Q: The target is the UblA domain-containing autophagy protein ATG5 from Colletotrichum: MDSIPQTLWDAKVPLHITHPSHPNTPLITSLPRFSYLALLVPRCSAFFRSQVSAFHHEELLLRNLPLGLLVDLYQPSLPWRLTVSDGDSWDISDTFLNCVKEVS

The starting antibody Fv is: VH: QVQLQESGPGLVKPSETLSLTCTVSGFSFSSSLDSWIRQPPGKGLEWIGYIFFEGLTNFHSPLKSRVTISVDTSKNQFSLKLSSVTAADTAVYYCAKADLDSPSSYYGGPNFDYWGQGTLVTVSS VL: DIQMTQSPSSLSASVGDRVTITCRASENIKNNLAWYQQKQGKAPKLLLYAADKLADGVPSRFSGSGSGTDYTLTISSLQPEDFATYFCQHSFSAQYTFGQGTKLEIK

Predicted structure:
């Protein structure tokens, strides 16, 4: 955990965030590795004018972990292209049970 | 203190490539969106395009086929190339930077807090 | 692409006047609207962002209003340093289009 996948930059992770309803309206921002994507929920909700509740790497729902840990785990290309989703995506599936719902 | 300075030739011949460099001090490219904007003499501002990080670019649709924007983080520079120029490309060219951590870019999309002084490029035989 | 239309294209005013400049977007830009001030021979300067928020160091005589497609810049009491060209710009889509500009001249 002592190295960043991109060696040229500060501790910040560059992010390119889209909403499926607005594919041509990216929210472009950066966050420190010690931060959390959940801190962006109010900003994303205001920007996209929706009730953003979750972040996805490709099709994978991201857990609320330190951003640097997520980067080290998934090793994405930078800027990291994330997609948000709305509503109650967490409460029925519950984030902790998503991987056990293979029958759905 | 963040400072931007444009550099490059002030005169370019028709059909050649206009090439400009913006030197940036005191800022990380992972925390900003960097853009080229131009202004023909006596006319309004035209956004040319931006680069985010080392390769995420977007360009003004009418110019898209002729524009390249690139970054060299080791030199703290980002560059514009505009190919196949004509007299219509004569303008003052500005580089600009949006600080993504600033309130001006946090509430909504990026807005340009920092501008170079501009450099006139004349396209003439 | 979203087109930005400013009006008027120019106006003359005296120090102390109240001045209003408008900007219309071709579609709803959800308050992602900035205003820039450009003095003759200088680079533009960010004046307002998010339709109604003042950039750092901008005097309170400047204000912004509007929503959806229609936005307004107001200078409540014009000062000598306010004679400039004013541009609106959206940052809602990936095309960061400017309006044509409004030149404000001293009467």
């Amino acid at each position: 955990m002592d190295s960043i996948p991109q060696t040229l930059w500060d501790a910040k992770v560059p992010l390119h965030i889209t909403h499926p309803s607005h594919p041509n309206t990216p929210l472009i921002t950066s966050l420190p590795r010690f931060s959390y994507l959940a801190l962006l929920v109010p900003r994303c909700s205001a920007f996209f004018r929706s009730q953003v509740s979750a972040f996805h790497h490709e099709e994978l729902l991201l857990r609320n972990l330190p951003l640097g840990l997520l980067v080290d785990l998934y090793q994405p290309s930078l800027p990291w292209r994330l997609t948000v989703s709305d509503g109650d995506s967490w409460d029925i599936s519950d984030t902790f049970l998503n991987c056990v719902k293979e029958v759905s | 203190q963040v400072q931007l300075q444009e550099s490059g030739p002030g005169l370019v011949k028709p059909s050649e490539t206009l090439s400009l460099t913006c030197t940036v001090s005191g800022f990380s490219f992972s925390s900003s969106l960097d853009s080229w904007i131009r202004q023909p003499p006596g006319k309004g501002l035209e956004w040319i395009g931006y680069i985010f990080f080392e390769g995420l670019t977007n360009f003004h649709s009418p110019l898209k086929s002729r524009v390249t924007i690139s970054v060299d983080t080791s030199k703290n520079q980002f560059s514009l190339k505009l190919s196949s120029v004509t007299a219509a490309d004569t303008a003052v060219y500005y580089c600009a930077k949006a600080d993504l951590d600033s309130p001006s870019s946090y509430y909504g999309g990026p807005n340009f807090d920092y501008w170079g002084q501009g450099t006139l490029v004349t396209v003439s035989s | 692409d979203i087109q930005m239309t400013q009006s008027p294209s120019s106006l003359s005013a005296s120090v102390g006047d109240r001045v209003t400049i408008t900007c219309r977007a071709s579609e709803n830009i959800k308050n992602n609207l900035a205003w820039y001030q450009q003095k003759q021979g200088k680079a533009p300067k960010l004046l307002l962002y998010a339709a109604d928020k003042l950039a750092d160091g901008v005097p309170s005589r400047f204000s912004g209003s509007g929503s959806g497609t229609d936005y307004t810049l107001t200078i409540s009491s014009l000062q000598p340093e306010d004679f400039a060209t004013y541009f609106c710009q959206h940052s809602f889509s990936a095309q960061y289009t400017f309006g044509q500009g409004t030149k404000l001249e001293i009467k």

A: All structures and binding changes here are computed predictions, not laboratory measurements.

Q: Numbering sequentially along each chain, with H: for heavy, L: for light and no prefix for the target, H:Tyr106 packs against Arg43 and makes a backbone hydrogen bond to it, while L:Ser93 grazes Asn24 and Thr25. What's the likely effect of leucine in place of H:Tyr106 and asparagine in place of L:Ser93?

A: Likely a loss in binding. The variant has no reliable pose to explain it, so the starting design remains the template, the best so far.

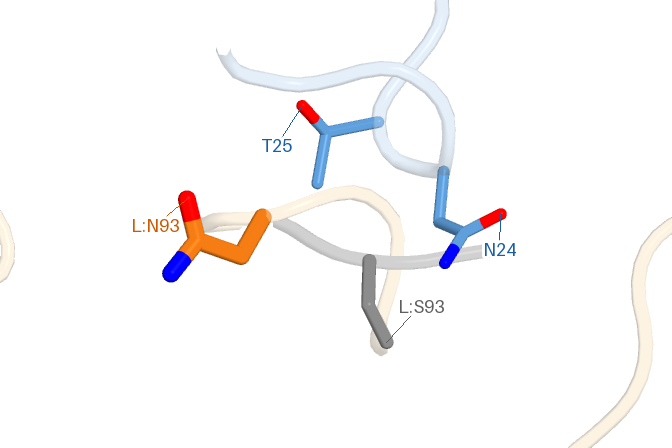
Asparagine in place of L:Ser93 near Asn24 and Thr25, with the old side chain gray, the new orange and the target blue. Dashes in these pictures mark polar contacts in a single prediction; the text counts only contacts that most of the models share.

Q: H:Phe53 rests on Pro14, Leu78 and Pro79. Could tyrosine in its place give a tighter hold?

A: No, the predicted hold stays similar. Tyrosine meets the same residues, suggesting that the ring does the work. The template is unchanged.

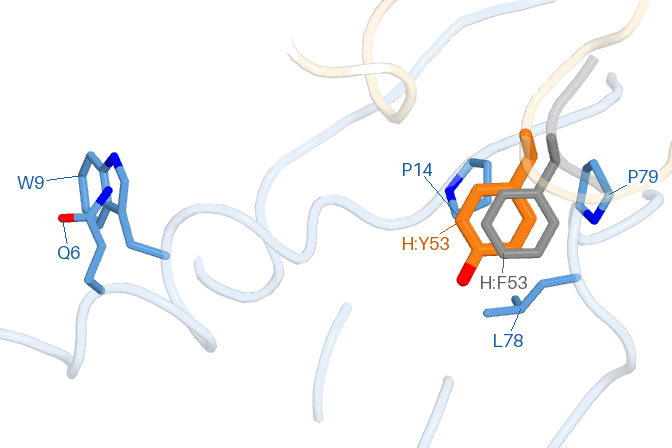
Tyrosine in place of H:Phe53 near Pro14, Leu78 and Pro79.

Q: H:Tyr106 lies against Arg43, and L:Phe92 against Thr25. Should glutamate in place of H:Tyr106 with tyrosine in place of L:Phe92 be avoided?

A: No, the pair boosts predicted binding and enters the template. L:Tyr92 reaches Phe47 as well as Thr25, H:Phe52 gains Leu15, and the H:Gly108 backbone bonds to Arg43. H:Glu106 only brushes Arg43, though its negative charge may suit that neighborhood. Either substitution could be responsible.

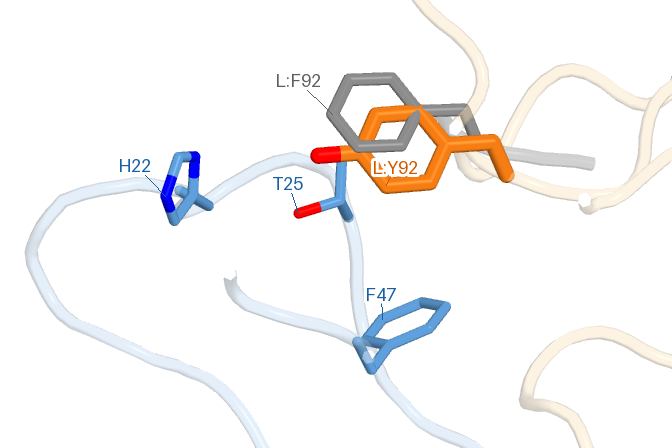
Tyrosine in place of L:Phe92 near His22, Thr25 and Phe47.

Q: H:Leu33 packs against Ile28, and H:Leu56 against His16 and Pro79. Do glycine in place of H:Leu33 and asparagine in place of H:Leu56 make the binder stickier?

A: No, it is predicted to be far less sticky, and both are discarded. No dependable pose emerges, but giving up two hydrophobic side chains plausibly costs packing.

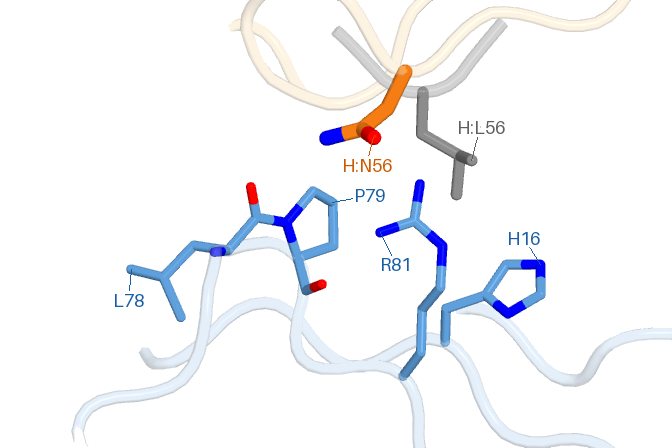
Asparagine in place of H:Leu56, laid onto the template's pose near His16, Pro79 and Arg81.

Q: H:Asp101 forms a salt bridge with Lys12, and L:Tyr92 contacts Thr25 and Phe47. Does the binder stick better with glycine in place of H:Asp101 and phenylalanine in place of L:Tyr92?

A: No, predicted binding is much worse, so the template stands. The pose is uncertain; the missing charge, the missing hydroxyl or a floppier loop could each contribute.

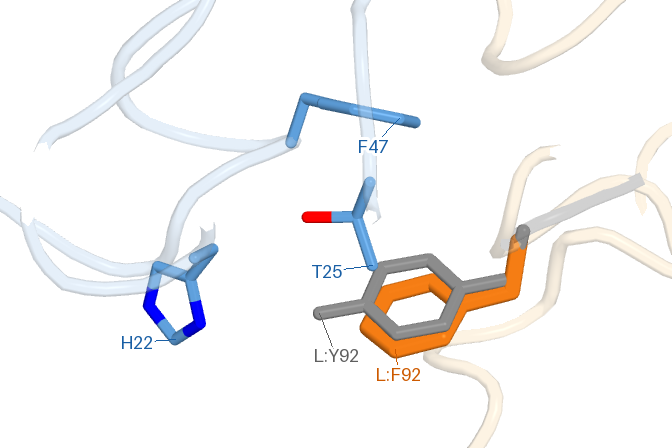
Phenylalanine in place of L:Tyr92, laid onto the template's pose near Thr25 and Phe47.

Q: H:Phe52 touches Pro14, Leu15, Ile28 and Pro79, and H:Phe53 touches Pro14, Leu78 and Pro79. What's the likely effect of leucine in place of H:Phe52 and tyrosine in place of H:Phe53?

A: Likely a large loss, and neither is kept. There is no trustworthy pose, but that tyrosine alone was neutral earlier, so suspicion falls on leucine, which may cover this patch less well than a ring.

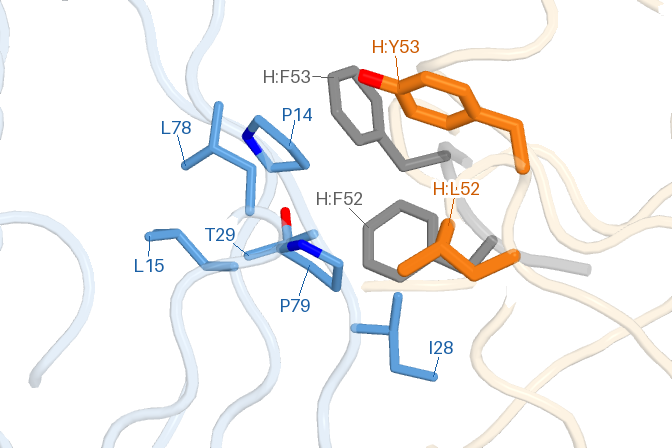
Leucine in place of H:Phe52 and tyrosine in place of H:Phe53 near Pro14, Ile28 and Pro79.

Q: H:Gly109 hardly reaches Phe47, and L:Lys30 lies against the like-charged Arg49. Could glutamine in place of each tighten the hold?

A: Yes, a tighter hold is predicted, and both join the template. H:Gln109 hydrogen-bonds to the backbone of Pro26 and Ile28 and packs against Leu27 and Phe47. L:Gln30 still meets Arg49, presumably without the repulsion. H:Phe52 also gains His16, and H:Pro110 gains Ile28. Both substitutions may help, but neither is tested alone.

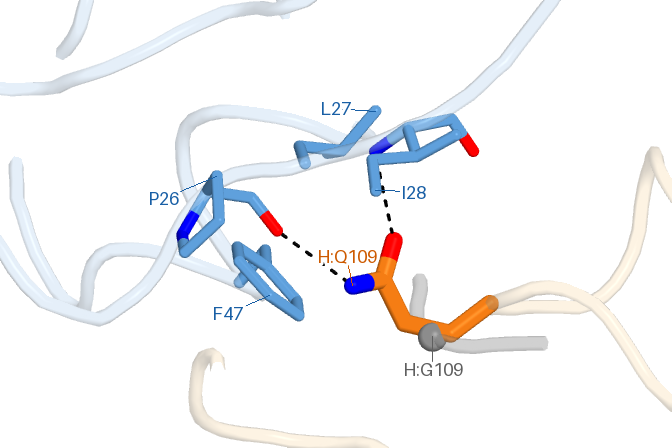
Glutamine in place of H:Gly109 near Pro26, Leu27, Ile28 and Phe47.

Q: H:Asp101 now just grazes Lys12 and Ser30, and H:Glu106 grazes Arg43. L:Ala94 touches Pro26 and bonds backbone to backbone with Asn24. Should glycine in place of H:Asp101, phenylalanine in place of H:Glu106 and threonine in place of L:Ala94 be avoided?

A: Together, yes: predicted binding drops sharply, and the template stays. L:Thr94 keeps those contacts and adds packing on Asn24, the other two barely engage, and H:Phe52 loses His16. These shifts explain little, though removing two acids near Lys12 and Arg43 may matter.

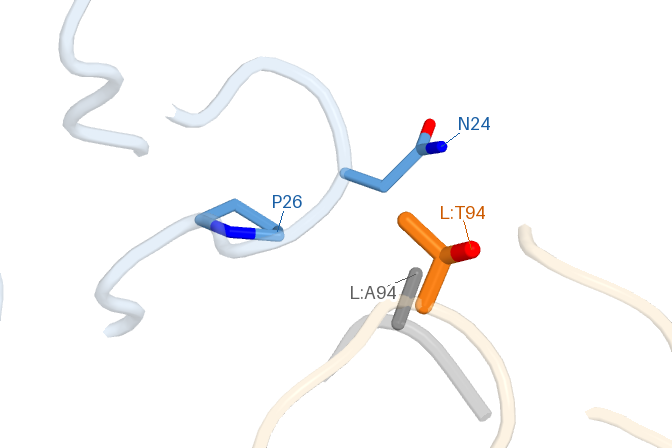
Threonine in place of L:Ala94 near Asn24 and Pro26.

Q: The H:Gly108 backbone bonds to Arg43. Does serine in its place make the binder stickier?

A: Yes, stickier by prediction, and it is carried forward. The contacts don't show why: that bond persists, while H:Leu33 loses Ile28 and L:Gln30 loses Arg49. Serine may steady the loop.

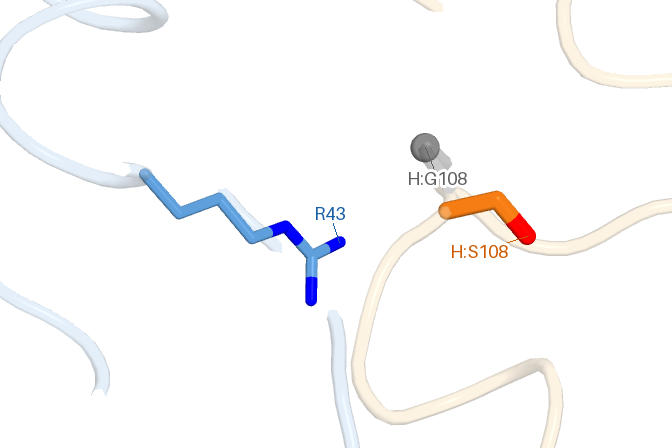
Serine in place of H:Gly108 near Arg43.

Q: H:Phe53 sits on Pro14, Leu78 and Pro79, H:Asn58 has no lasting target contact, and L:Tyr96 skims Ile28. Does binding improve with tyrosine in place of H:Phe53, alanine in place of H:Asn58 and tryptophan in place of L:Tyr96?

A: Yes, predicted binding improves, and all three enter the template. Their own contacts are unchanged, so the effect may be indirect. H:Leu33 regains Ile28, L:Gln30 regains Arg49 and H:Leu100 packs against Ser30, although L:Asn28 loses a backbone bond to Arg49.

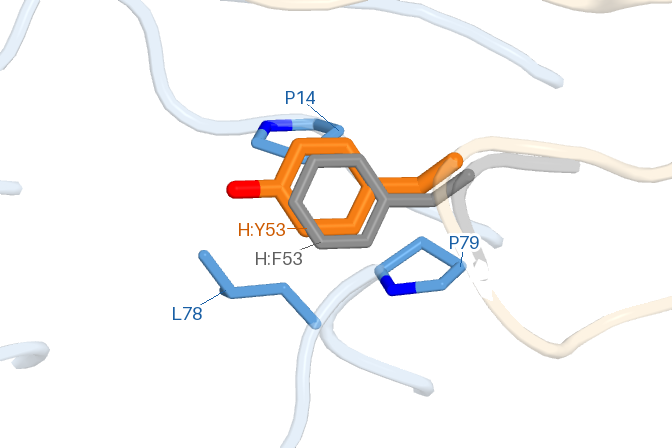
Tyrosine in place of H:Phe53 near Pro14, Leu78 and Pro79.

Q: H:Ser105 hydrogen-bonds to Lys12 and has backbone bonds to Thr29 and Arg43. L:Tyr92 packs against Thr25 and Phe47 and bonds to the Phe47 backbone. What's the likely effect of isoleucine in place of H:Ser105 and glycine in place of L:Tyr92?

A: Likely a large loss, so both are dropped. H:Ile105 packs against Thr29 and keeps the Arg43 bond, but it, H:Ser102 and H:Glu106 all lose their bonds to Lys12. L:Gly92 scarcely touches the target. Two anchors seem to weaken at once.

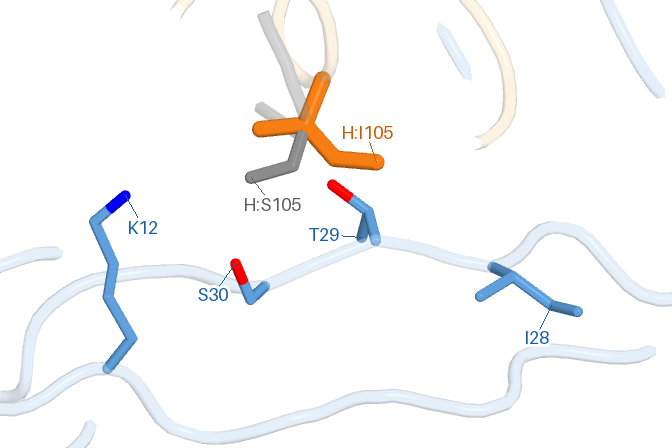
Isoleucine in place of H:Ser105 near Lys12, Thr29 and Ser30.

Q: H:Tyr107 brushes Arg43, while L:Tyr92 holds Thr25 and Phe47. Could methionine in place of H:Tyr107 and tryptophan in place of L:Tyr92 give a tighter hold?

A: No, a looser hold is expected, and the template stands. Methionine also just brushes Arg43. Tryptophan keeps the packing but lacks the bond to the Phe47 backbone, which may contribute. H:Ser102 and H:Ser105 also lose their bonds to Lys12, and H:Phe52 loses His16.

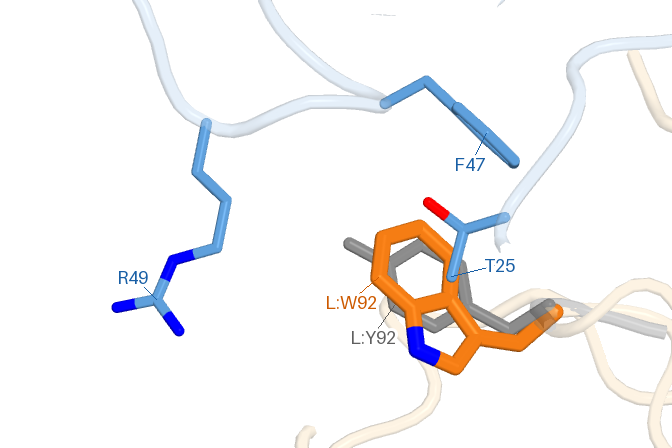
Tryptophan in place of L:Tyr92 near Thr25, Phe47 and Arg49.

Q: L:Ser93 lightly touches Asn24, Thr25 and Pro26. Should threonine in its place be avoided?

A: Not necessarily; it is predicted to be neutral, though it isn't adopted. Threonine packs against Thr25 while H:Gln109 loses Leu27, perhaps an even trade.

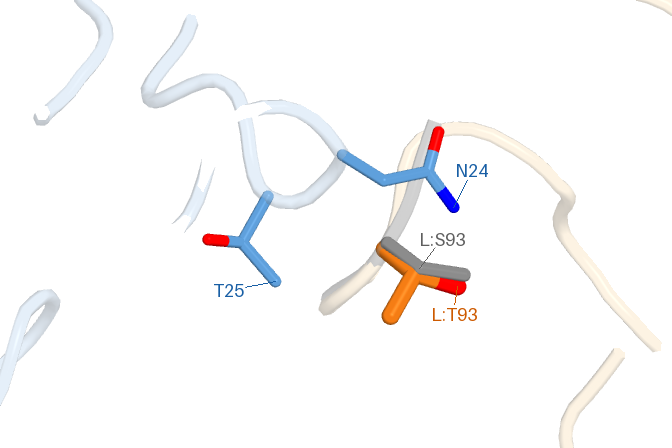
Threonine in place of L:Ser93 near Asn24 and Thr25.

Q: H:Leu33 packs against Ile28, and the H:Ser108 backbone bonds to Arg43. Do valine in place of H:Leu33 and leucine in place of H:Ser108 make the binder stickier?

A: No, less sticky in the model, and neither is retained. The shorter valine hardly reaches Ile28. H:Leu108 keeps the Arg43 bond and H:Asp101 gains a salt bridge to Lys12, but the loop's backbone bonds to Lys12 and Ser30 disappear, hinting that it shifts.

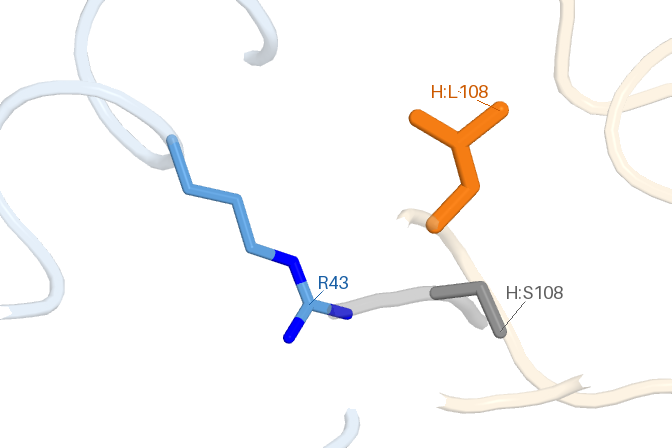
Leucine in place of H:Ser108 near Arg43.

Q: H:Tyr50 rests on Ile28, and H:Ser105 bonds to Lys12, Thr29 and Arg43. Does the binder stick better with tryptophan in place of H:Tyr50 and glutamate in place of H:Ser105?

A: No, predicted binding is worse, and the template stays. Tryptophan still meets Ile28, but H:Glu105 makes no stable contact, and H:Ser102 and H:Glu106 lose their bonds to Lys12. As with isoleucine, a larger side chain at H:105 may disturb this network.

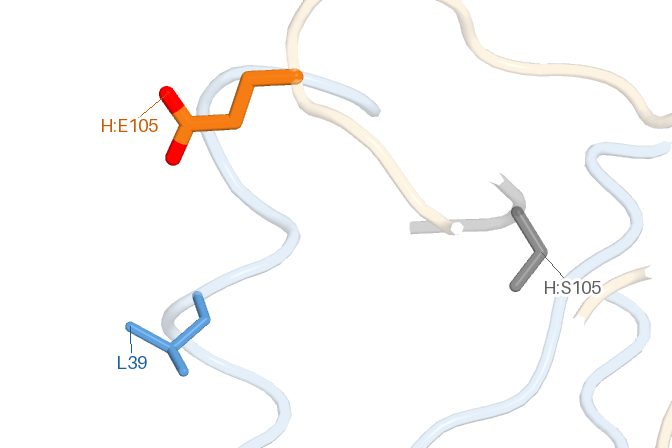
Glutamate in place of H:Ser105 near Leu39, with the template laid onto the new pose.

Q: H:Leu100 packs against Ser30 and makes a backbone bond to it. H:Gln109 bonds to Pro26, Ile28 and Arg43 and touches Leu27 and Phe47, and L:Gln95 bonds to Asn24. What's the likely effect of tyrosine in place of H:Leu100, methionine in place of H:Gln109 and histidine in place of L:Gln95?

A: Likely a large loss, and none is kept. H:Tyr100 packs against Ile28 and Thr29, H:Met109 against Leu27, Ile28 and Phe47, and L:His95 has no steady partner. All those hydrogen bonds vanish, and packing apparently cannot replace them.

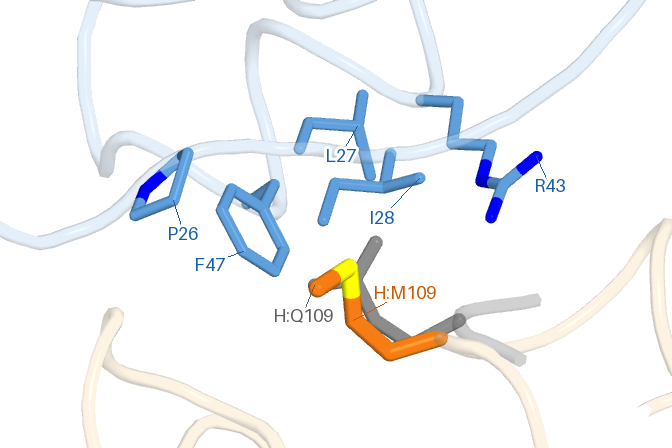
Methionine in place of H:Gln109 near Pro26, Ile28, Arg43 and Phe47.

Q: H:Leu56 contacts His16, Pro79 and Arg81, and L:Asn32 contacts Phe47. Could histidine in place of H:Leu56 and leucine in place of L:Asn32 tighten the hold?

A: No, a far looser hold is predicted, and both are discarded. No reliable pose forms. Both variants with a polar residue at H:56 fare badly, suggesting a nonpolar preference, though each carries another substitution.

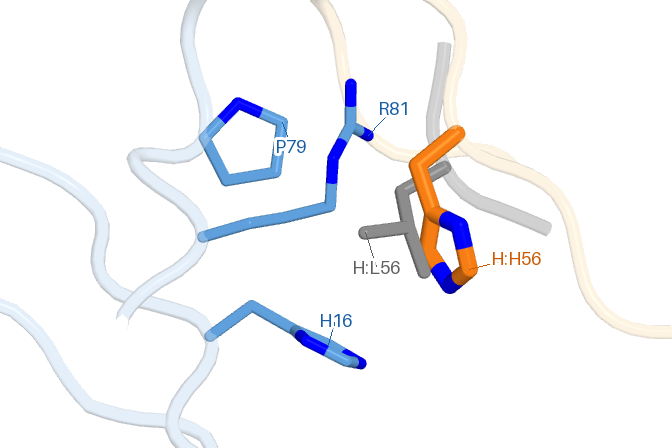
Histidine in place of H:Leu56, laid onto the template's pose near His16, Pro79 and Arg81.

Q: Which design is best overall?

A: The current template, with a confidently modelled interface and far better predicted binding than the start. It carries H:Tyr53, H:Ala58, H:Glu106, H:Ser108, H:Gln109, L:Gln30, L:Tyr92 and L:Trp96.

Its sequence is: VH: QVQLQESGPGLVKPSETLSLTCTVSGFSFSSSLDSWIRQPPGKGLEWIGYIFYEGLTAFHSPLKSRVTISVDTSKNQFSLKLSSVTAADTAVYYCAKADLDSPSSEYSQPNFDYWGQGTLVTVSS VL: DIQMTQSPSSLSASVGDRVTITCRASENIQNNLAWYQQKQGKAPKLLLYAADKLADGVPSRFSGSGSGTDYTLTISSLQPEDFATYFCQHSYSAQWTFGQGTKLEIK

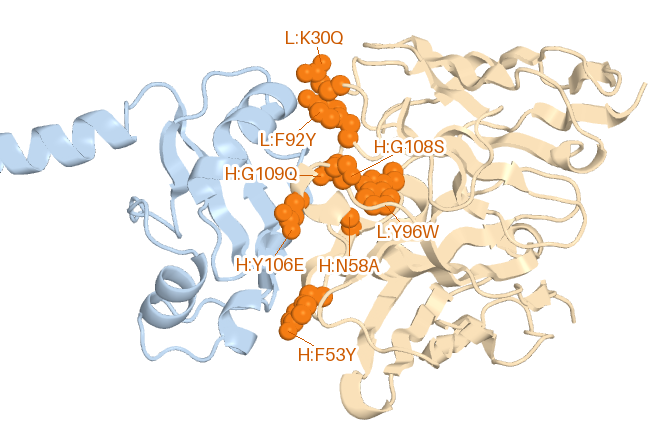
The final complex, with the target pale blue, the binder pale orange and side chains that differ from the start as orange spheres.

Q: What does this target want from a binder?

A: The predictions favor hydrophobic cover over Pro14, Ile28, Leu78 and Pro79, from rings at H:50, H:52 and H:53 and leucines at H:33 and H:56. Around Lys12 and Arg43 they favor a polar loop, with acids at H:101 and H:106 and small serines at H:105 and H:108. Glutamine at H:109 suits the target backbone at Pro26 and Ile28, tyrosine at L:92 both packs and bonds at Phe47, and L:Ala94 and L:Gln95 hold Asn24.

They disfavor shrinking the hydrophobic side chains or making them polar, adding bulk at H:105 or H:108, trading hydrogen bonds for packing, and positive charge beside Arg49. Most of these preferences are inferred from combined substitutions; serine at H:108 is the only predicted gain shown on its own.